# Designing a minibinder for PilT

The target is the twitching motility protein PilT from Snodgrassella.

Target sequence: MVKFLIDTNVFIQAKNFHYQFCFCEKFWNLILDLHERNILYSVKSVFYELTISNNKDELANWVTNNRPESFWLDHDKAASKYTEVINWAHNSQKFQEKAISDFADYDTADAWLVSYAAQFDYSIISQEKSNPDAKKKIYLADVAKEFNVPYFTIYEFLTKYTKPDFCYK

Starting binder: SKKIKFAVKMYIKNMKKIVKLSKERRDFMLNIMLVNVDNLEGVSEEEIEEAKKELRKTYEKLLEEEKQ

Co-folded model of the target and the binder:
């Protein structure tokens, strides 16, 4: 069975724009259902980004109150791959120092997401676009490609893997 | 080299956050940093050992400061 890790920006864009709680409860219920079916997860670093103290909104409350602890995987288990990913960033000679520093920041979920996905054979769901020539930022889509991690936008994921569950009847 | 000086500076910045974690997690993260330094390409063994020594010393200093 194919398993997926969902990135921070999918939650934020859903809450702010595409699938707001007030008009699209179906999206949020789908997330819960997909986890119960052993399809959808994320990592603790994403939970931390969603719940940091100055982010006390409806989304932070939802993830705290409605997501089982089993949804938030322990990214420390991917330490071996994480080390490999960070070394790749340092040794690539492509990126500016600030880009490497931002990517390797302990609090940044991107490196942990791709590392866990690569080590344990997950796919990634994220809204970040590829930019392989960038020197000022290391993009998650490009790292996923480097480490052979399948990468999908939320739209690709919903279209391909959630029908008929997300369709109205 | 410039690469290893940058890496040490970066990891010291991360250490300020890491020392606030539980003992198990902060020691775990220190080990990851030390392995990353060992694996830097184009850096002499002497520079690597000096960097690891500096990282260990800085980690201990930051732990003492956090306990105060």
């Amino acid at each position: 069975m194919v398993k997926f890790l969902i990135d921070t920006n999918v939650f934020i864009q859903a809450k702010n724009f595409h699938y707001q709680f007030c008009f699209c409860e179906k999206f949020w219920n789908l997330i819960l259902d997909l986890h119960e079916r052993n399809i959808l997860y994320s990592v603790k670093s994403v939970f931390y980004e969603l719940t940091i103290s100055n982010n006390k909104d409806e989304l932070a409350n939802w993830v705290t109150n409605n997501r089982p602890e089993s949804f938030w995987l322990d990214h420390d288990k991917a330490a071996s791959k994480y080390t490999e990913v960070i070394n790749w960033a340092h040794n690539s000679q492509k990126f500016q120092e600030k880009a490497i520093s931002d990517f390797a920041d302990y609090d940044t979920a991107d490196a942990w997401l791709v590392s866990y996905a690569a080590q344990f054979d997950y796919s990634i769901i994220s809204q970040e676009k590829s930019n392989p020539d960038a020197k000022k930022k290391i993009y998650l889509a490009d790292v996923a490609k480097e480490f052979n991690v399948p990468y999908f936008t939320i739209y690709e994921f919903l279209t391909k893997y959630t029908k008929p569950d997300f369709c109205y009847k | 080299s410039k690469k290893i000086k940058f890496a040490v500076k970066m990891y010291i910045k991360n250490m300020k956050k890491i020392v606030k974690l539980s003992k198990e997690r902060r020691d775990f993260m220190l080990n990851i940093m030390l392995v990353n330094v060992d694996n830097l390409e184009g850096v002499s063994e002497e520079e690597i050992e000096e960097a690891k020594k500096e990282l260990r010393k800085t980690y201990e200093k930051l732990l003492e400061e956090e306990k105060q």

All structures and binding outcomes described here are predicted by computation, not measured.

## F6Y and A7Y

Q: Which is predicted to bind more tightly, the F6Y/A7Y variant or the starting design?

A: The starting design. In the binder's first helix, F6 rests against target H90, E97, I100 and S101, while A7 grazes H90. The tyrosines may crowd this patch, but the variant cannot be placed reliably on the target, so the cause is uncertain.

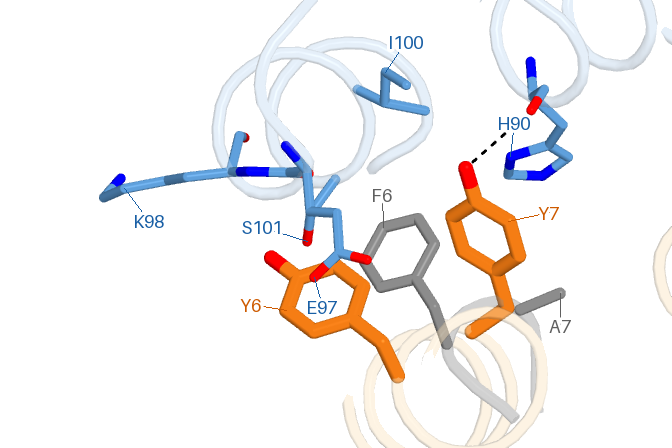
F6Y and A7Y near target H90, E97, I100 and S101, with old side chains gray, new ones orange and target residues blue. Only one of the repeated predictions is pictured each time, with dashes for its possible hydrogen bonds; the text follows the consensus of the predictions, so the two can differ.

## R26A and M33Y

Q: Does R26A with M33Y improve predicted binding?

A: Yes, greatly, and both changes are carried forward. Neither position in the binder's second helix holds a steady target contact before or after. Binder R25 gains packing against target Y106, but the contacts do not explain so large a gain or show which change is responsible.

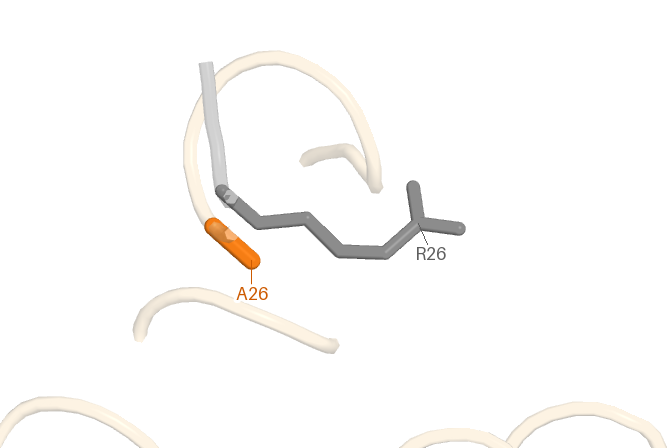
R26A, with no target residue close enough to draw.

## K17L

Q: What is the expected outcome of K17L relative to the best design so far?

A: Binding is likely impaired. K17, in the binder's first helix, forms salt bridges with target D105 and D107. Leucine only brushes target Y106, and binder N14 loses its hydrogen bond to the Y106 backbone. This acidic loop appears to favor a positive partner.

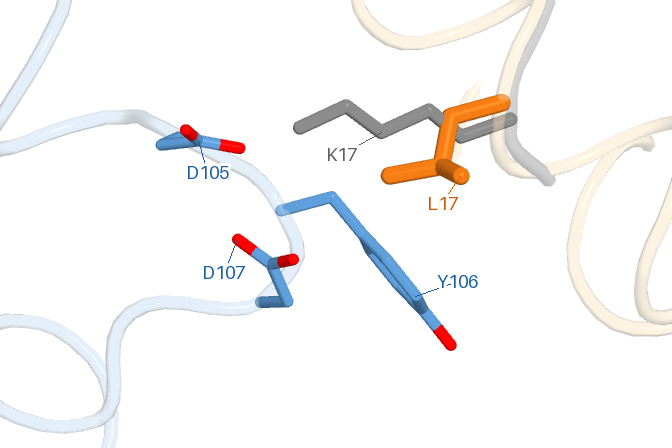
K17L beside target D105, Y106 and D107.

## I32V

Q: Which is predicted to bind more tightly, the I32V variant or the best design so far?

A: The best design so far. From the binder's second helix, I32 reaches target A79 and Y82. Valine, a carbon smaller, keeps only Y82, and binder L21 also loses contact with target Y106. Isoleucine probably fills the space between the helices better.

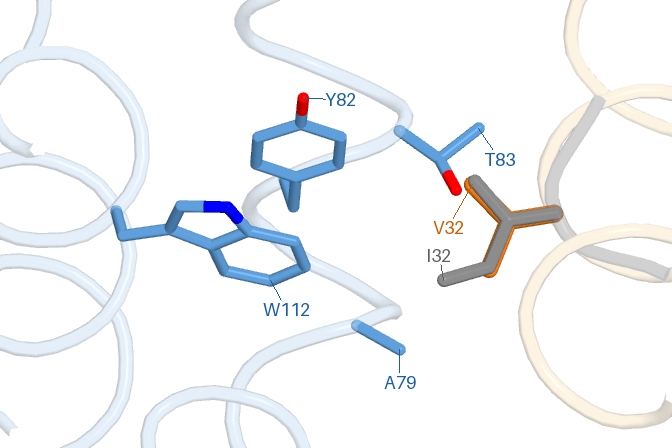
I32V among target A79, Y82, T83 and W112.

## N36I

Q: Is N36I a predicted improvement in binding?

A: Yes, and it joins R26A and M33Y in the best design so far. Binder N36, in the second helix, lies against target T83 and N87 and hydrogen bonds to N87 through its backbone. Isoleucine preserves all this and adds target I86, while binder I32 gains T83. The added nonpolar packing plausibly outweighs the contacts that binder M10 and N14 give up.

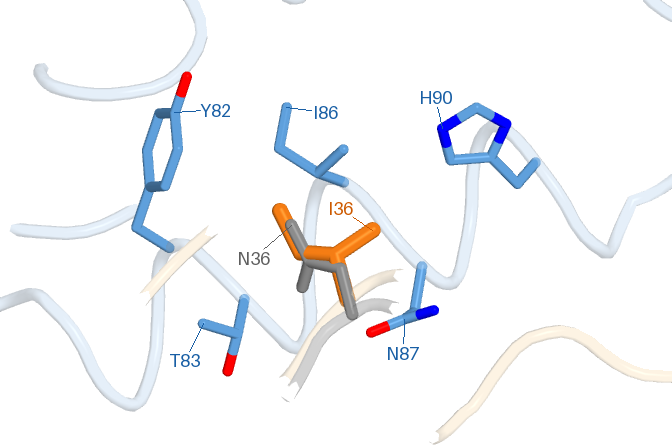
N36I facing target T83, I86 and N87.

## Y11Q and R25H

Q: How is Y11Q with R25H expected to affect binding?

A: It likely weakens it. In the binder's first helix, glutamine loses the hydrogen bond from Y11 to target H90. In the second, histidine still touches target Y106 but no longer hydrogen bonds to it, and the salt bridge from R25 to target D76 becomes a hydrogen bond. Either change could be responsible.

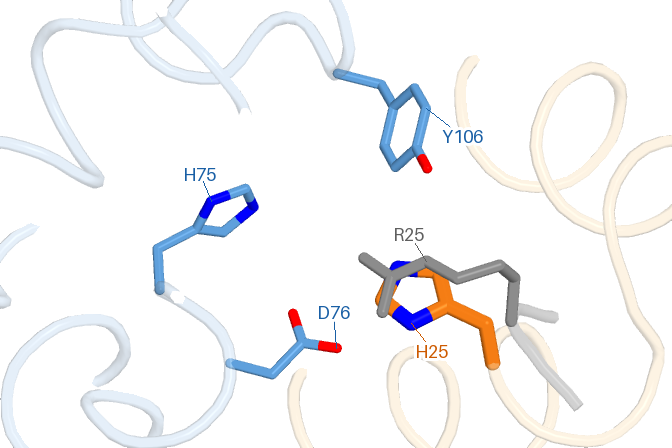
R25H near target H75, D76 and Y106.

## F6W and L40M

Q: Between the F6W/L40M variant and the best design so far, which has the tighter predicted binding?

A: The best design so far, by a wide margin. Tryptophan at binder position 6 keeps target E97 but loses H90, I100 and S101. Methionine at loop position 40 touches H90 as leucine does. Binder Y11, L21 and M29 also lose contacts. A poor fit of the larger ring seems likely, although neither change is tested alone.

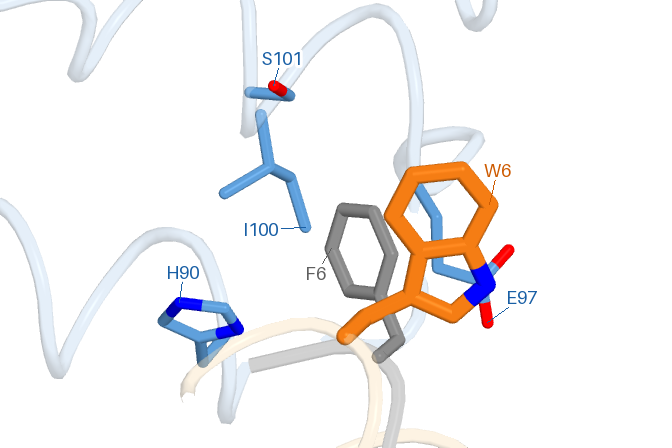
F6W beside target H90, E97, I100 and S101.

## M10D

Q: Does M10D improve modelled binding?

A: No, it is a regression. M10, in the binder's first helix, spans target I100, S101 and A104. Aspartate hydrogen bonds to S101 and stays against it, but leaves the other residues. A short, charged side chain appears ill suited to this largely nonpolar patch.

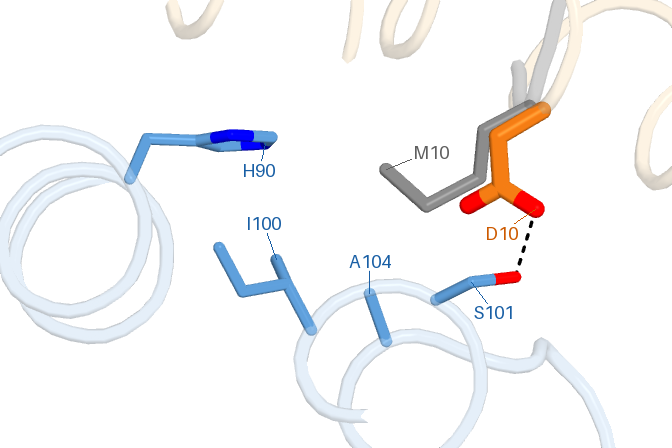
M10D near target I100, S101 and A104.

## E41A

Q: What binding outcome is expected from E41A?

A: Likely comparable binding, so the change is not kept. This binder loop residue rests against target N91 and hydrogen bonds to it through the backbone. Alanine does the same, suggesting that the glutamate's charge contributes little.

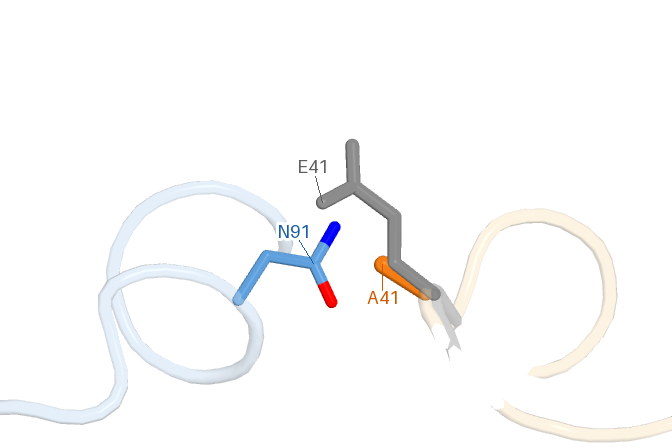
E41A next to target N91.

## F28L

Q: Which is predicted to hold the target more tightly, the F28L variant or the best design so far?

A: Neither; they look equivalent, and F28 stays. In the binder's second helix, either side chain lies against target D76 and A79, while first-helix contacts show both gains and losses. An aromatic ring seems unnecessary in this setting.

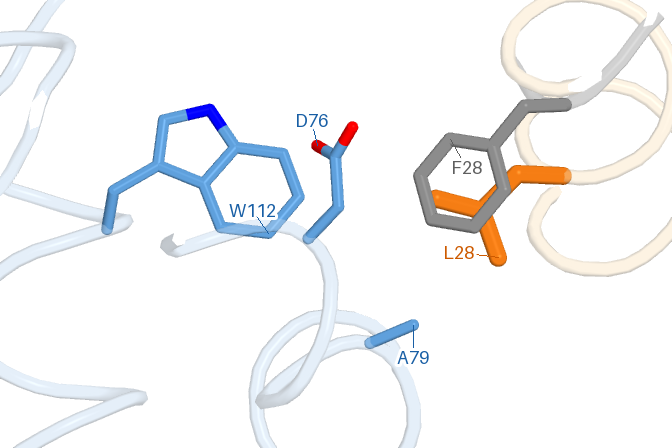
F28L near target D76, A79 and W112.

## R25N

Q: Does R25N represent a predicted improvement?

A: No, a large regression. Binder R25 forms a salt bridge with target D76, and both leans on and hydrogen bonds to target Y106. Asparagine scarcely reaches either. Consistent with the earlier histidine variant, this site appears to need arginine's length and positive charge.

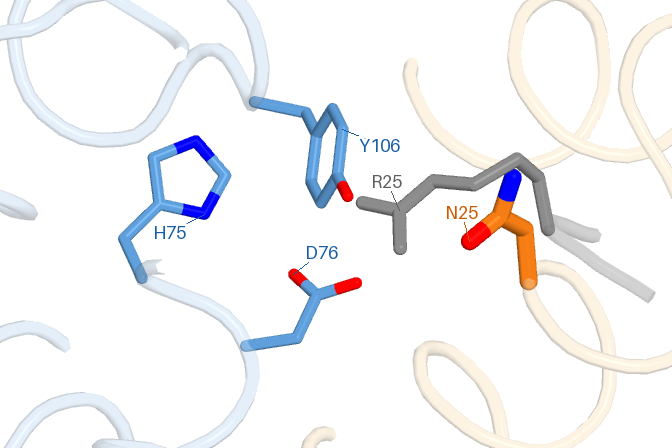
R25N beside target H75, D76 and Y106.

## F28W

Q: How is F28W expected to compare with the best design so far?

A: Binding is likely similar, and the change is set aside. Tryptophan meets target D76 and A79, just as phenylalanine and leucine do. Its extra bulk finds no new partner, so this binder position seems to accept hydrophobic side chains of several sizes.

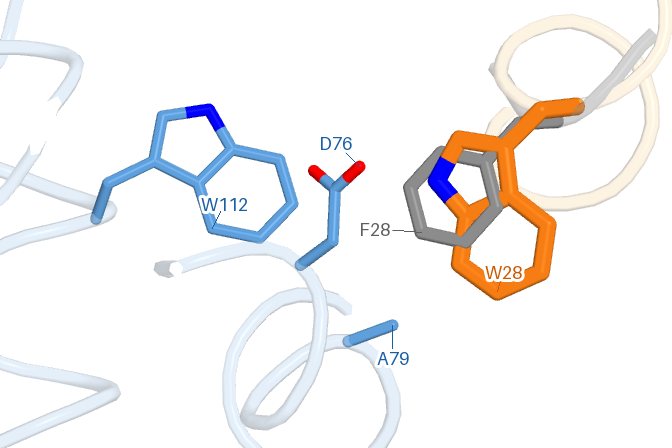
F28W alongside target D76, A79 and W112.

## A7V

Q: Which has the stronger computed binding, the A7V variant or the best design so far?

A: They look about equal, so A7 stays. Valine turns a glancing contact with target H90 into packing, and binder K3 and M10 also gain contacts there. However, binder F6 loses target I100 and M10 loses target A104, which may cancel the benefit.

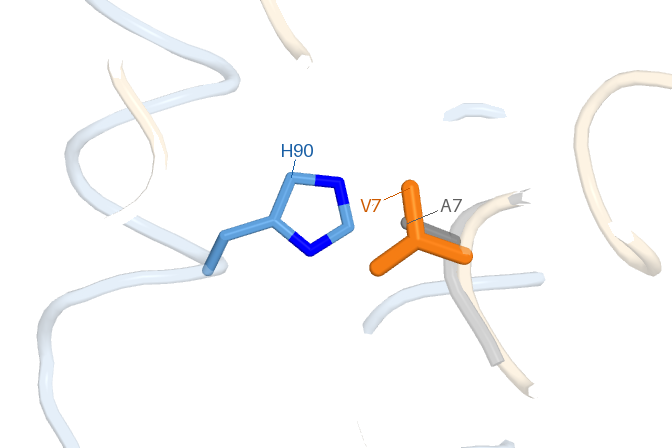
A7V next to target H90.

## Y11H

Q: Does Y11H improve predicted binding?

A: No, it is neither better nor worse, and Y11 stays. Histidine loses the hydrogen bond to target H90, while binder M10 gains contact with H90 and binder N14 with target D105 and the Y106 backbone. The lost bond may be minor, or these gains may compensate.

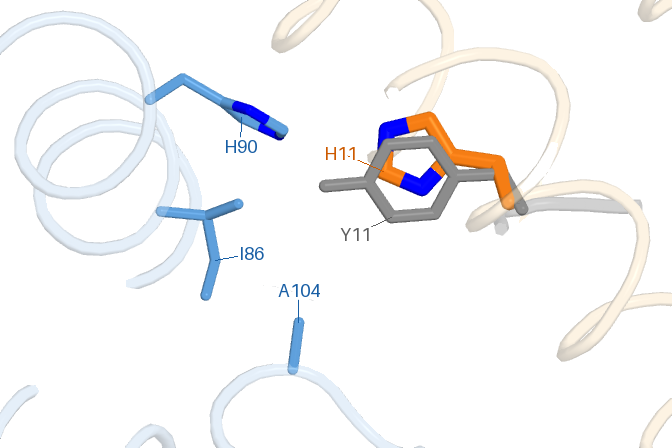
Y11H near target I86, H90 and A104.

## N14Y and I36N

Q: What is the expected outcome of N14Y with I36N?

A: Likely weaker binding. In the binder's first helix, tyrosine trades the hydrogen bond from N14 to the target's A104 backbone for bonds to the S101 and D105 backbones, and its packing moves from Y106 to A104 and D105. Asparagine at binder position 36 loses target T83 and I86. Undoing the favorable N36I probably contributes, while the effect of N14Y alone is unknown.

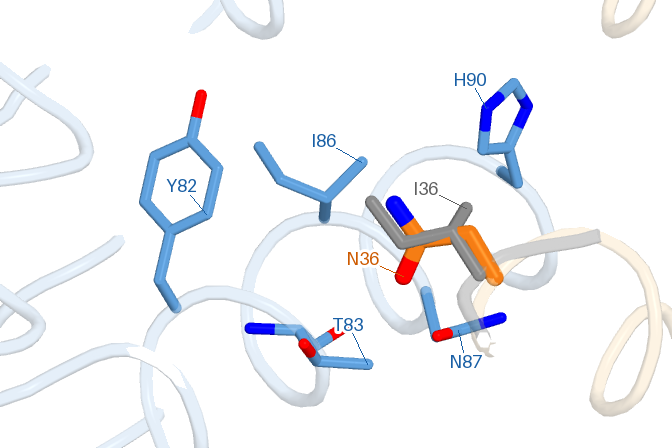
I36N facing target T83, I86 and N87.

## Y11H and F28L

Q: Which is predicted to bind more tightly, the Y11H/F28L variant or the best design so far?

A: The best design so far, although each change is tolerated alone. Binder H11 lacks the hydrogen bond to target H90, L28 now keeps target D76 but not A79, and binder I32 loses target W112. Small losses on both helices may add up.

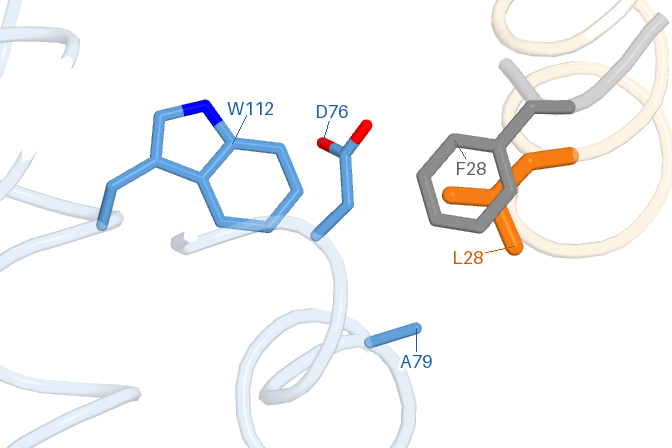
F28L beside target D76, A79 and W112.

## M10N and E41S

Q: Is M10N with E41S an improvement in modelled binding?

A: No, a regression. Like aspartate, asparagine at binder position 10 hydrogen bonds to target S101 but loses I100 and A104. Serine at binder position 41 retains the contacts with target N91 and adds a hydrogen bond. Position 10 is the likelier cause, which would suggest that lost nonpolar contact matters even without an added charge.

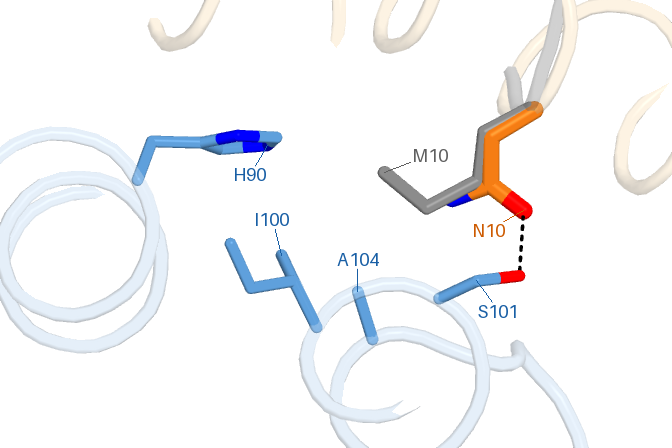
M10N near target I100, S101 and A104.

## The final design

The best design overall carries R26A, M33Y and N36I, and is predicted to bind far better than the start.

Final binder: SKKIKFAVKMYIKNMKKIVKLSKERADFMLNIYLVIVDNLEGVSEEEIEEAKKELRKTYEKLLEEEKQ

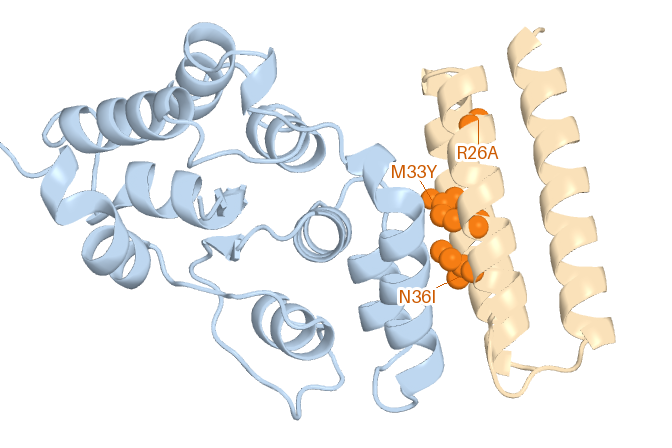
The final complex, with the target pale blue, the binder pale orange and side chains that differ from the start as orange spheres.

## What this target wants from a binder

The predictions favor long, positive side chains opposite the target's acids: binder K17 at D105 and D107, and binder R25 at D76, where it also engages target Y106.

They also favor well-fitted hydrophobic side chains. On the binder's first helix, F6 and M10 cover the target patch around I100 and S101. On the second, I32 and I36 follow the target helix from A79 to N87. Binder A26 and Y33 are favored as a pair, for reasons the contacts leave open.

Binder positions 7, 11, 28 and 41 tolerate the single changes tried, though tolerated changes can hurt in combination. The predictions argue against removing the charge at 17 or 25, shortening 32, or placing short polar residues at 10 or 36. Less certainly, they also disfavor enlarging F6.